The target was a DUF4276 family protein from Leptospirillum.

Target sequence: MYTYGLIVEGVYDKEILEEFILRCANNEIARSDMGIETRICGGGSKVLKQFPGFLKEFQFNHPEIRKVFVVRDSDGKNLNELERQFREKITGWEFPFQVEFSFVIHEVEAWLLFDEAVLSRITGRKVQKIHSPLELQDPKTKLVQILSAGKIDYTPALARQIVSAMDLDILKSGTEVFRKFFSAIQSY

Starting minibinder sequence: SRRRELEGELAFLRRFLRFLQRELREERAALARGEGDPEESREFIAFYEENIRRVQRVIARVEAELQ

Backbone model:
Amino acid sequence: MYTYGLIVEGVYDKEILEEFILRCANNEIARSDMGIETRICGGGSKVLKQFPGFLKEFQFNHPEIRKVFVVRDSDGKNLNELERQFREKITGWEFPFQVEFSFVIHEVEAWLLFDEAVLSRITGRKVQKIHSPLELQDPKTKLVQILSAGKIDYTPALARQIVSAMDLDILKSGTEVFRKFFSAIQSY
Amino acid sequence: SRRRELEGELAFLRRFLRFLQRELREERAALARGEGDPEESREFIAFYEENIRRVQRVIARVEAELQ
Repeated sequence: MYTYGLIVEGVYDKEILEEFILRCANNEIARSDMGIETRICGGGSKVLKQFPGFLKEFQFNHPEIRKVFVVRDSDGKNLNELERQFREKITGWEFPFQVEFSFVIHEVEAWLLFDEAVLSRITGRKVQKIHSPLELQDPKTKLVQILSAGKIDYTPALARQIVSAMDLDILKSGTEVFRKFFSAIQSY
Repeated sequence: SRRRELEGELAFLRRFLRFLQRELREERAALARGEGDPEESREFIAFYEENIRRVQRVIARVEAELQ
């Protein structure tokens, strides 16, 4: 059994990132042998406050977990400083699993904007390519606008559906943060 | 040694219990001051309370086994 822990801000993050983990897992791991334990911290800076408690709770309740992803929006901050800040919160604790930090520029919905072909299929309308999704100030609003043009409501289930249909190579070529996340999933 | 293994587990459990109790106090205080989202605070309070109960039960079992 290959069980991942996932600590995120909200339910959309949960659906998006769980599906990415399942799609990106090492080819030698059967999906029936995989598990994901997810904890939702709430909005804003709540991930920094709450993730140490969830890591300790994983250690106590879930001995099967071998790797945990802690994922948060970077909010335009320096990524090395964020990682140092986060690692300081767990100084003095030794966990039986690897802890990986991923800091996404703006929000994970920016990743969903990389594949306009999937969005076109979902909406039934031609969706224009967004050349620099990571430069958008509000990717979630842009995504909702695109979906609304096709009378499609953005829901957690839809977010997972988009990820399940995406061409992941577009993301791998377009963002270093996703490449790092992908590599960490496969190094289990 | 089994005794050393149980003592190590007990040390972790007690440290985790102290952490949970501190976090519970802080979250209850924040809720009382009207800080943050009250629904989120109530969820974390429930999370801390449930895990405190679980940790206390395991501590009791380990302490009994060390008798």

Every structure and outcome here came from computed predictions and comparisons between them, and none was measured.

## Step 1: F16W, N51Q, V58I

F16W, N51Q and V58I: predicted binding deteriorated sharply versus the current lead, our starting design. The binder's Phe16, on helix 1, had rested against the target's Lys56, Glu57 and Phe60. From helix 2, Asn51 had hydrogen-bonded to target Asn61, and Val58 had touched Phe60. The variant could not be placed reliably, so we had no new contacts to explain the loss, and the mutations were dropped.

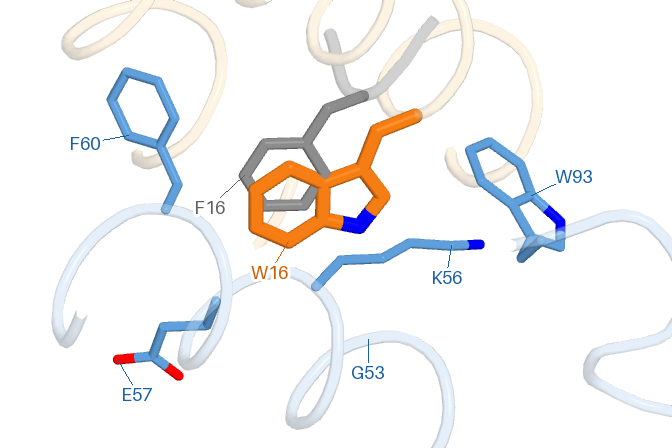
F16W, with the old side chain in gray, the new one in orange, and target Gly53, Lys56, Glu57, Phe60 and Trp93 in blue. In every panel, a dashed line is a polar contact in that particular model; a bond that most other predictions lack is treated as absent in the text.

## Step 2: L13Y, R15K, F16L

Carrying L13Y, R15K and F16L, the binder was predicted to bind far less readily than the current lead. Its Leu13 had leaned on target Phe60, while its Arg15 had lain against target Trp93 and hydrogen-bonded to the backbone of Gly92. Lysine lacks arginine's flat guanidinium group, and leucine lacks the ring of Phe16, so either loss may have mattered. No trustworthy pose emerged, and the lead stayed.

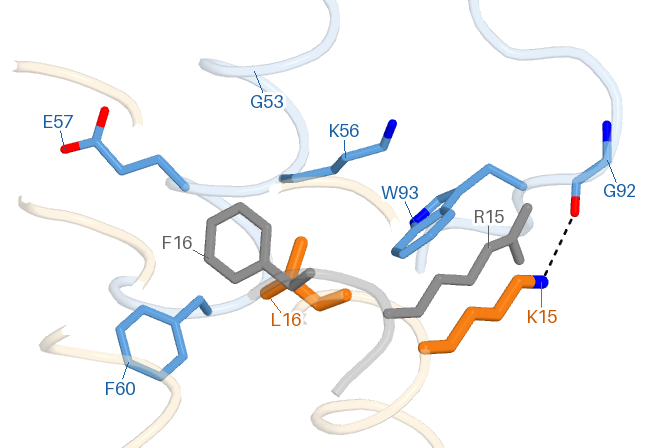
F16L and R15K beside target Lys56, Glu57, Phe60, Gly92 and Trp93.

## Step 3: F12N, F44S, N51H

Next it was the turn of F12N, F44S and N51H: predicted binding worsened greatly, leaving the current lead in place. The binder's Phe12 had met target Gln59, Phe60 and Trp93, and its Phe44 had met Cys41, Gln50 and Phe54. Exchanging both rings for small polar groups plausibly stripped packing from both helices, though the variant's position was too uncertain to show it.

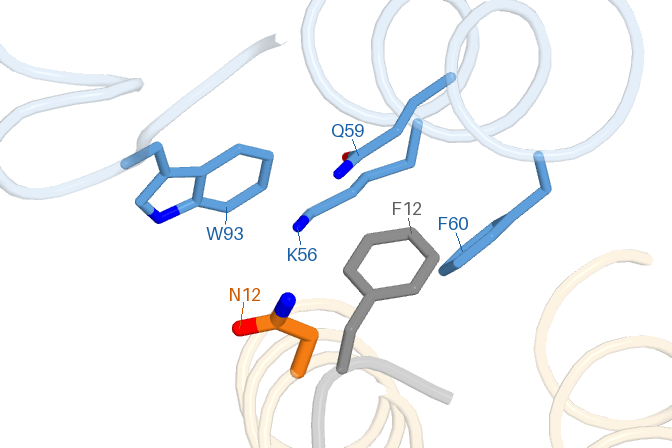
F12N with target Lys56, Gln59, Phe60 and Trp93.

## Step 4: F19W, F44Y, R54Q

F19W, F44Y and R54Q: predicted binding improved greatly, and this variant became the current lead. The binder's Trp19 kept the old contacts with target Gly53 and Lys56 and also reached Pro52. Its Tyr44 stayed on target Gln50, trading Cys41 and Phe54 for Lys49. Its Gln54 still touched target Phe60 but gave up the hydrogen bond to Asn61.

Elsewhere, binder Phe47 gained contact with target Gly53, while binder Glu23 lost its salt bridge to Lys49, and binder Tyr48 and Asn51 lost hydrogen bonds to Gln50 and Asn61. Broader aromatic packing may have outweighed those polar losses, but we could not credit any one mutation.

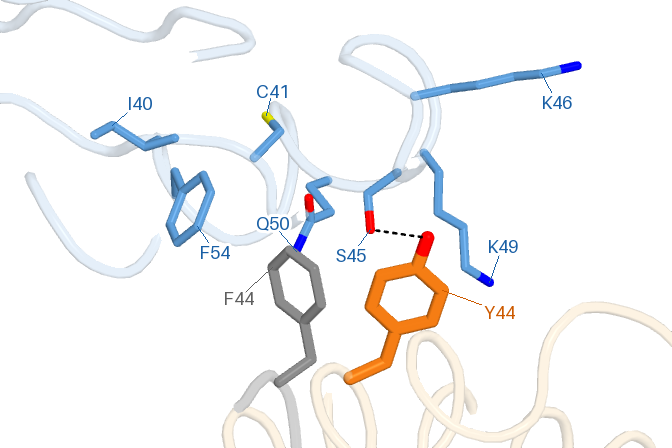
F44Y among target residues including Cys41, Lys49, Gln50 and Phe54.

## Step 5: F12A, E40Q, Y44F

With F12A, E40Q and Y44F, the binder was expected to bind much less readily, and the current lead stood. Its Glu40 had only grazed target Gly43 and Gly44. Alanine removed the ring that had met target Phe60 and Trp93, and Y44F took the hydroxyl from the ring lying on Lys49 and Gln50. Without a dependable pose, the cause remained open.

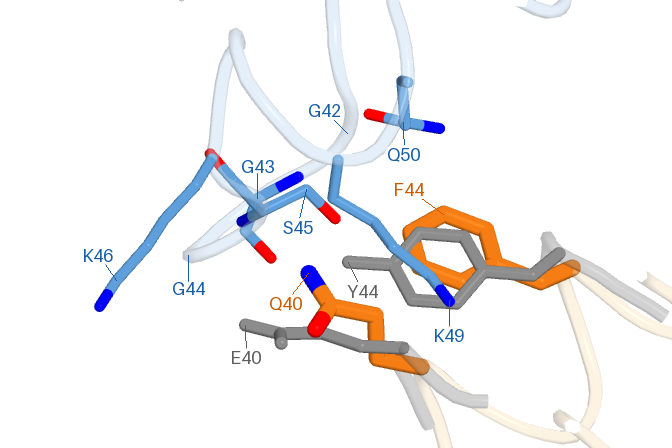
Y44F and E40Q, laid onto the earlier design's pose, near target Gly43, Gly44, Lys49 and Gln50.

## Step 6: F47W

Here it was F47W alone: predicted binding improved, and the mutation joined the current lead. Before and after, binder position 47 lay against target Gly53, Phe54 and Glu57, so new partners did not explain the gain. Glycine leaves room on a helix surface, and the larger indole may have covered that shallow spot more fully.

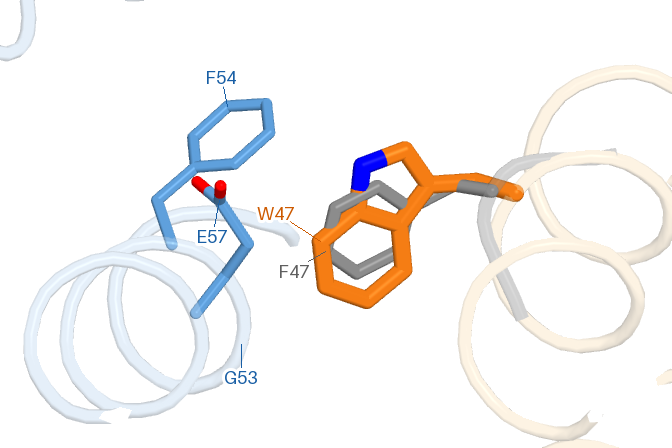
F47W against target Gly53, Phe54 and Glu57.

## Step 7: E7R, F12W, E43A

E7R, F12W and E43A: predicted binding deteriorated versus the current lead, which was retained. Binder position 7 had no lasting contact either way. Trp12 kept the target partners of Phe12 and added a hydrogen bond to Gln59, but Ala43 lost the salt bridge to target Lys46. Binder Phe16 also slipped off Glu57, and binder Glu40 off Lys46. An added hydrogen bond, then, did not guarantee a better interface overall.

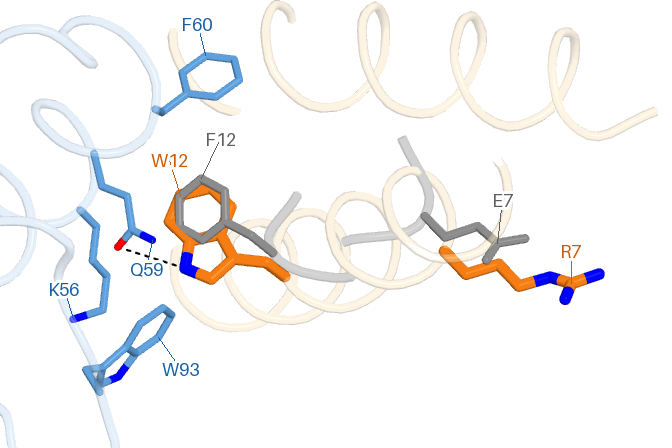
F12W and E7R, shown with target Lys56, Gln59, Phe60 and Trp93.

## Step 8: L13Q

Given only L13Q, the binder was predicted to bind far less readily than the current lead, and the mutation was discarded. Its Leu13 had touched just Phe60 on the target, yet with glutamine no reliable arrangement appeared. A polar amide probably suited that aromatic surface poorly, or perhaps disturbed the packing between the binder's own helices.

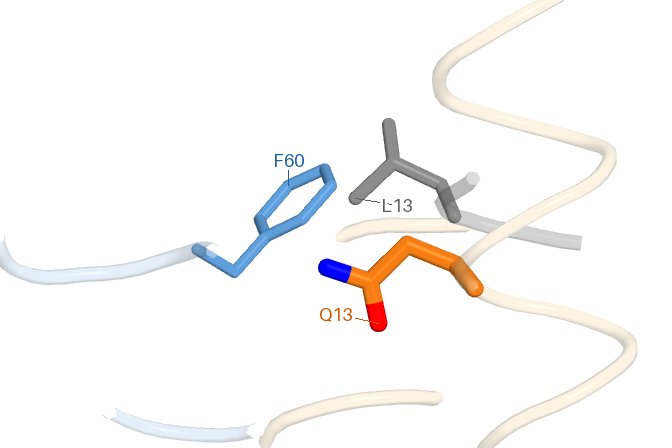
L13Q next to target Phe60.

## Step 9: R15L, F16L, Q54M

Then came R15L, F16L and Q54M: modelled binding worsened greatly, and the current lead remained. Leucine's side chain could not donate the hydrogen bond that binder Arg15 had made to target Gly92. The ring of binder Phe16 was gone again, and binder Gln54, a neighbour of target Phe60, had changed too. The uncertain pose could not separate these effects.

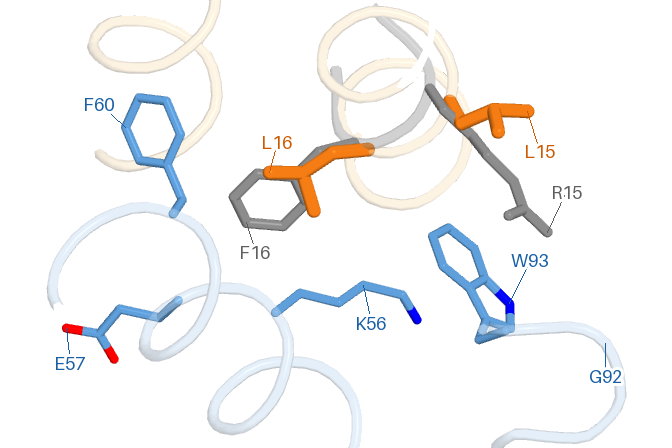
F16L and R15L near target Lys56, Glu57, Phe60, Gly92 and Trp93.

## Step 10: F12L, Y44N, N51P

F12L, Y44N and N51P: predicted binding fell far below the current lead, and none was kept. The binder lost its rings at position 12, by target Phe60 and Trp93, and position 44, by Lys49 and Gln50. Its Asn51 had only brushed target Glu57, but proline can break a helix. These remained possibilities, since no credible complex emerged.

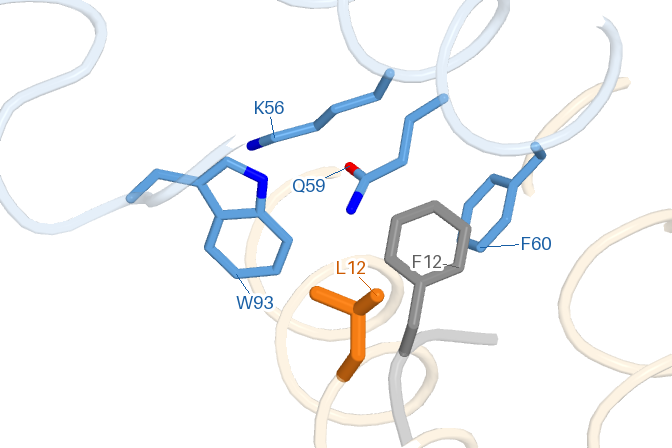
F12L alongside target Lys56, Gln59, Phe60 and Trp93.

## Step 11: V58W

Bearing V58W, the binder was predicted to bind about as before, so the current lead kept valine. Trp58 held on to target Phe60 and added Asn61. Binder Glu9, Phe12 and Phe16 gained contacts with target Phe60, Lys56 and Gly53, respectively, but Phe16 left Glu57 and Phe60, and binder Glu40 left Lys46. The gains and losses apparently cancelled.

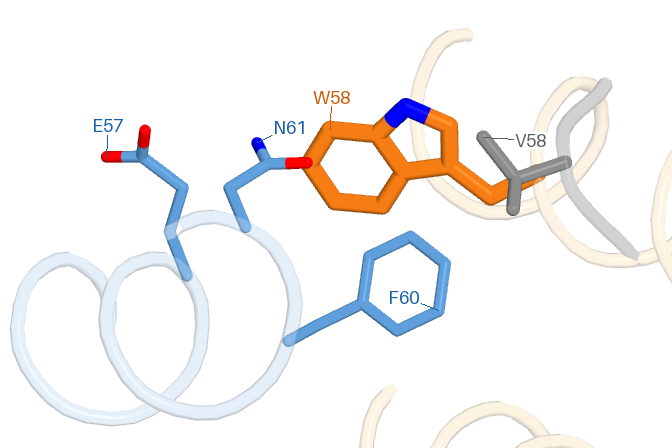
V58W, with the old binder laid onto the new pose, beside target Glu57, Phe60 and Asn61.

## Step 12: E43A, Q56R, V58A

This time it was E43A, Q56R and V58A: predicted binding held roughly level, and the current lead was unchanged. The binder's Ala58 still reached target Phe60, and its position 56 had no persistent contact before or after. Ala43 again lost the salt bridge to target Lys46. That suggested the bridge was dispensable, and unlikely by itself to explain step 7.

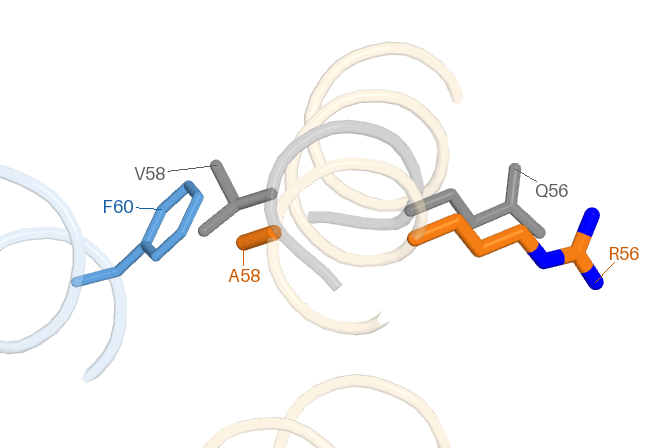
V58A and Q56R, shown with target Phe60.

## Step 13: F16I

F16I: predicted binding deteriorated steeply versus the current lead, which kept phenylalanine. That binder ring had spanned target Lys56, Glu57 and Phe60, and isoleucine left the complex without a well-defined pose. Isoleucine is hydrophobic too, but smaller and branched near the backbone, so shape seemed to matter. That fitted the earlier losses with leucine and tryptophan, although those came with other mutations.

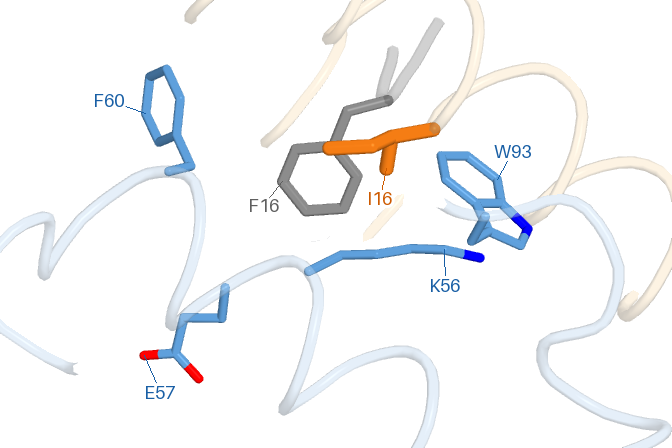
F16I with target Lys56, Glu57, Phe60 and Trp93.

## Step 14: F12Y, L13T, E43D

With F12Y, L13T and E43D, the binder was expected to bind far less readily, and the current lead stayed. Its Tyr12 kept the old packing and hydrogen-bonded to the backbone of target Lys56, and its Thr13 still touched Phe60. However, binder Asp43 no longer bridged to Lys46, and binder Gln54 parted from Phe60. Given steps 8 and 12, losing Leu13 was a reasonable suspect, though this step did not isolate it.

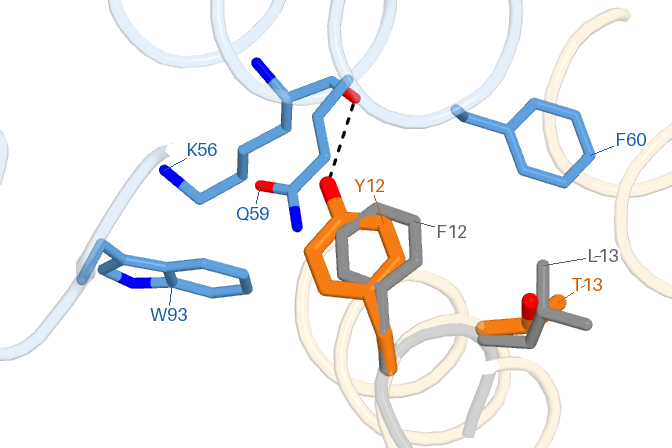
F12Y and L13T near target Lys56, Gln59, Phe60 and Trp93.

## Step 15: F12Y, R15T, Y44F

We came next to F12Y, R15T and Y44F: computed binding worsened greatly against the current lead, and all were dropped. Threonine was probably too short to replace binder Arg15 at target Gly92 and Trp93. But F12Y and Y44F had each appeared in another large loss, and no reliable pose was available to apportion the effect.

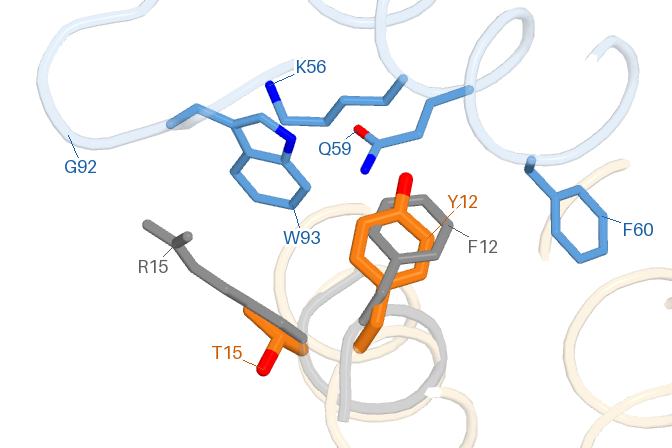
F12Y and R15T beside target Lys56, Gln59, Phe60, Gly92 and Trp93.

## Step 16: E23P, E27V, E40A

E23P, E27V and E40A: predicted binding deteriorated severely, and the current lead stood. The binder's Glu27 had formed a salt bridge with target Lys49, which Glu23 had skimmed, and its Glu40 had rested on Lys46. None of the replacements maintained contact, and the binder sat differently on the target. Lost charge pairing, a helix distorted by proline, or both could have been responsible.

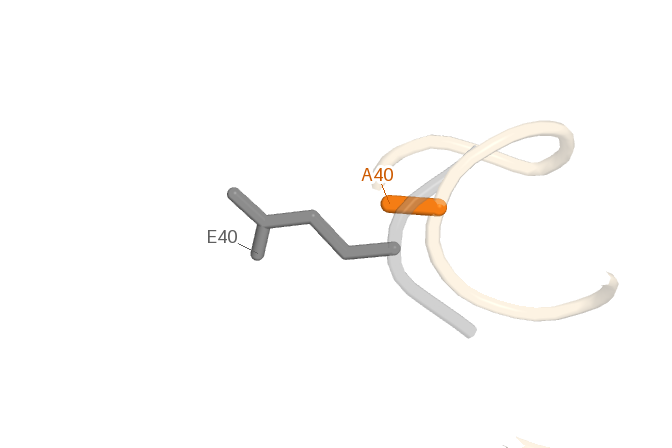
E40A, with the old binder laid onto the new pose and no target residue close enough to draw.

## What this target wanted

The best design overall came from step 6 and carried F19W, F44Y, F47W and R54Q. Its predicted binding was far better than the starting design's, with a confidently modelled interface.

Final sequence: SRRRELEGELAFLRRFLRWLQRELREERAALARGEGDPEESREYIAWYEENIRQVQRVIARVEAELQ

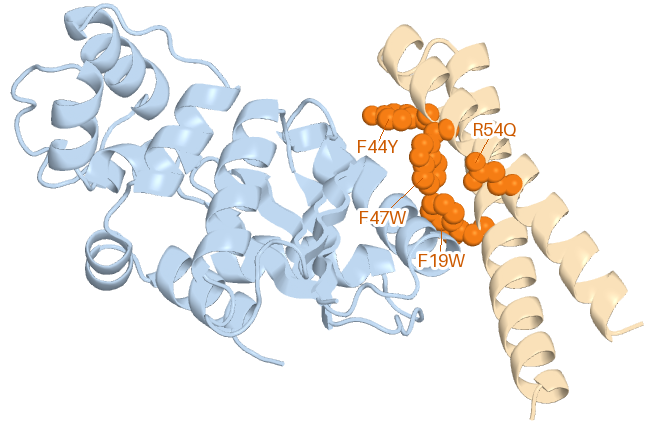
The final complex, with the target in pale blue, the binder in pale orange and the mutated side chains as orange spheres.

So what did the predictions favor? First, hydrophobic cover around target Phe60 and Trp93, from binder Phe12, Leu13 and Phe16, with Arg15 reaching the backbone of target Gly92. Single mutations made the clearest case for Leu13 and Phe16. Binder Gln54, Val55 and Val58 also bordered Phe60, and position 58 tolerated both alanine and tryptophan.

Second, they favored broad rings over target Gly53, from binder Trp47 and Trp19, with binder Tyr44 nearby on Lys49 and Gln50. Only Trp47 showed its benefit in isolation. Acidic binder residues at 27, 40 and 43 met target Lys49 and Lys46, although Glu43 appeared expendable.

The predictions argued against a polar residue at binder position 13 and against replacing Phe16, even with another hydrophobic side chain. Less certainly, because the mutations came in groups, they disfavored removing the rings at 12 and 44, replacing Arg15, and putting proline inside either helix.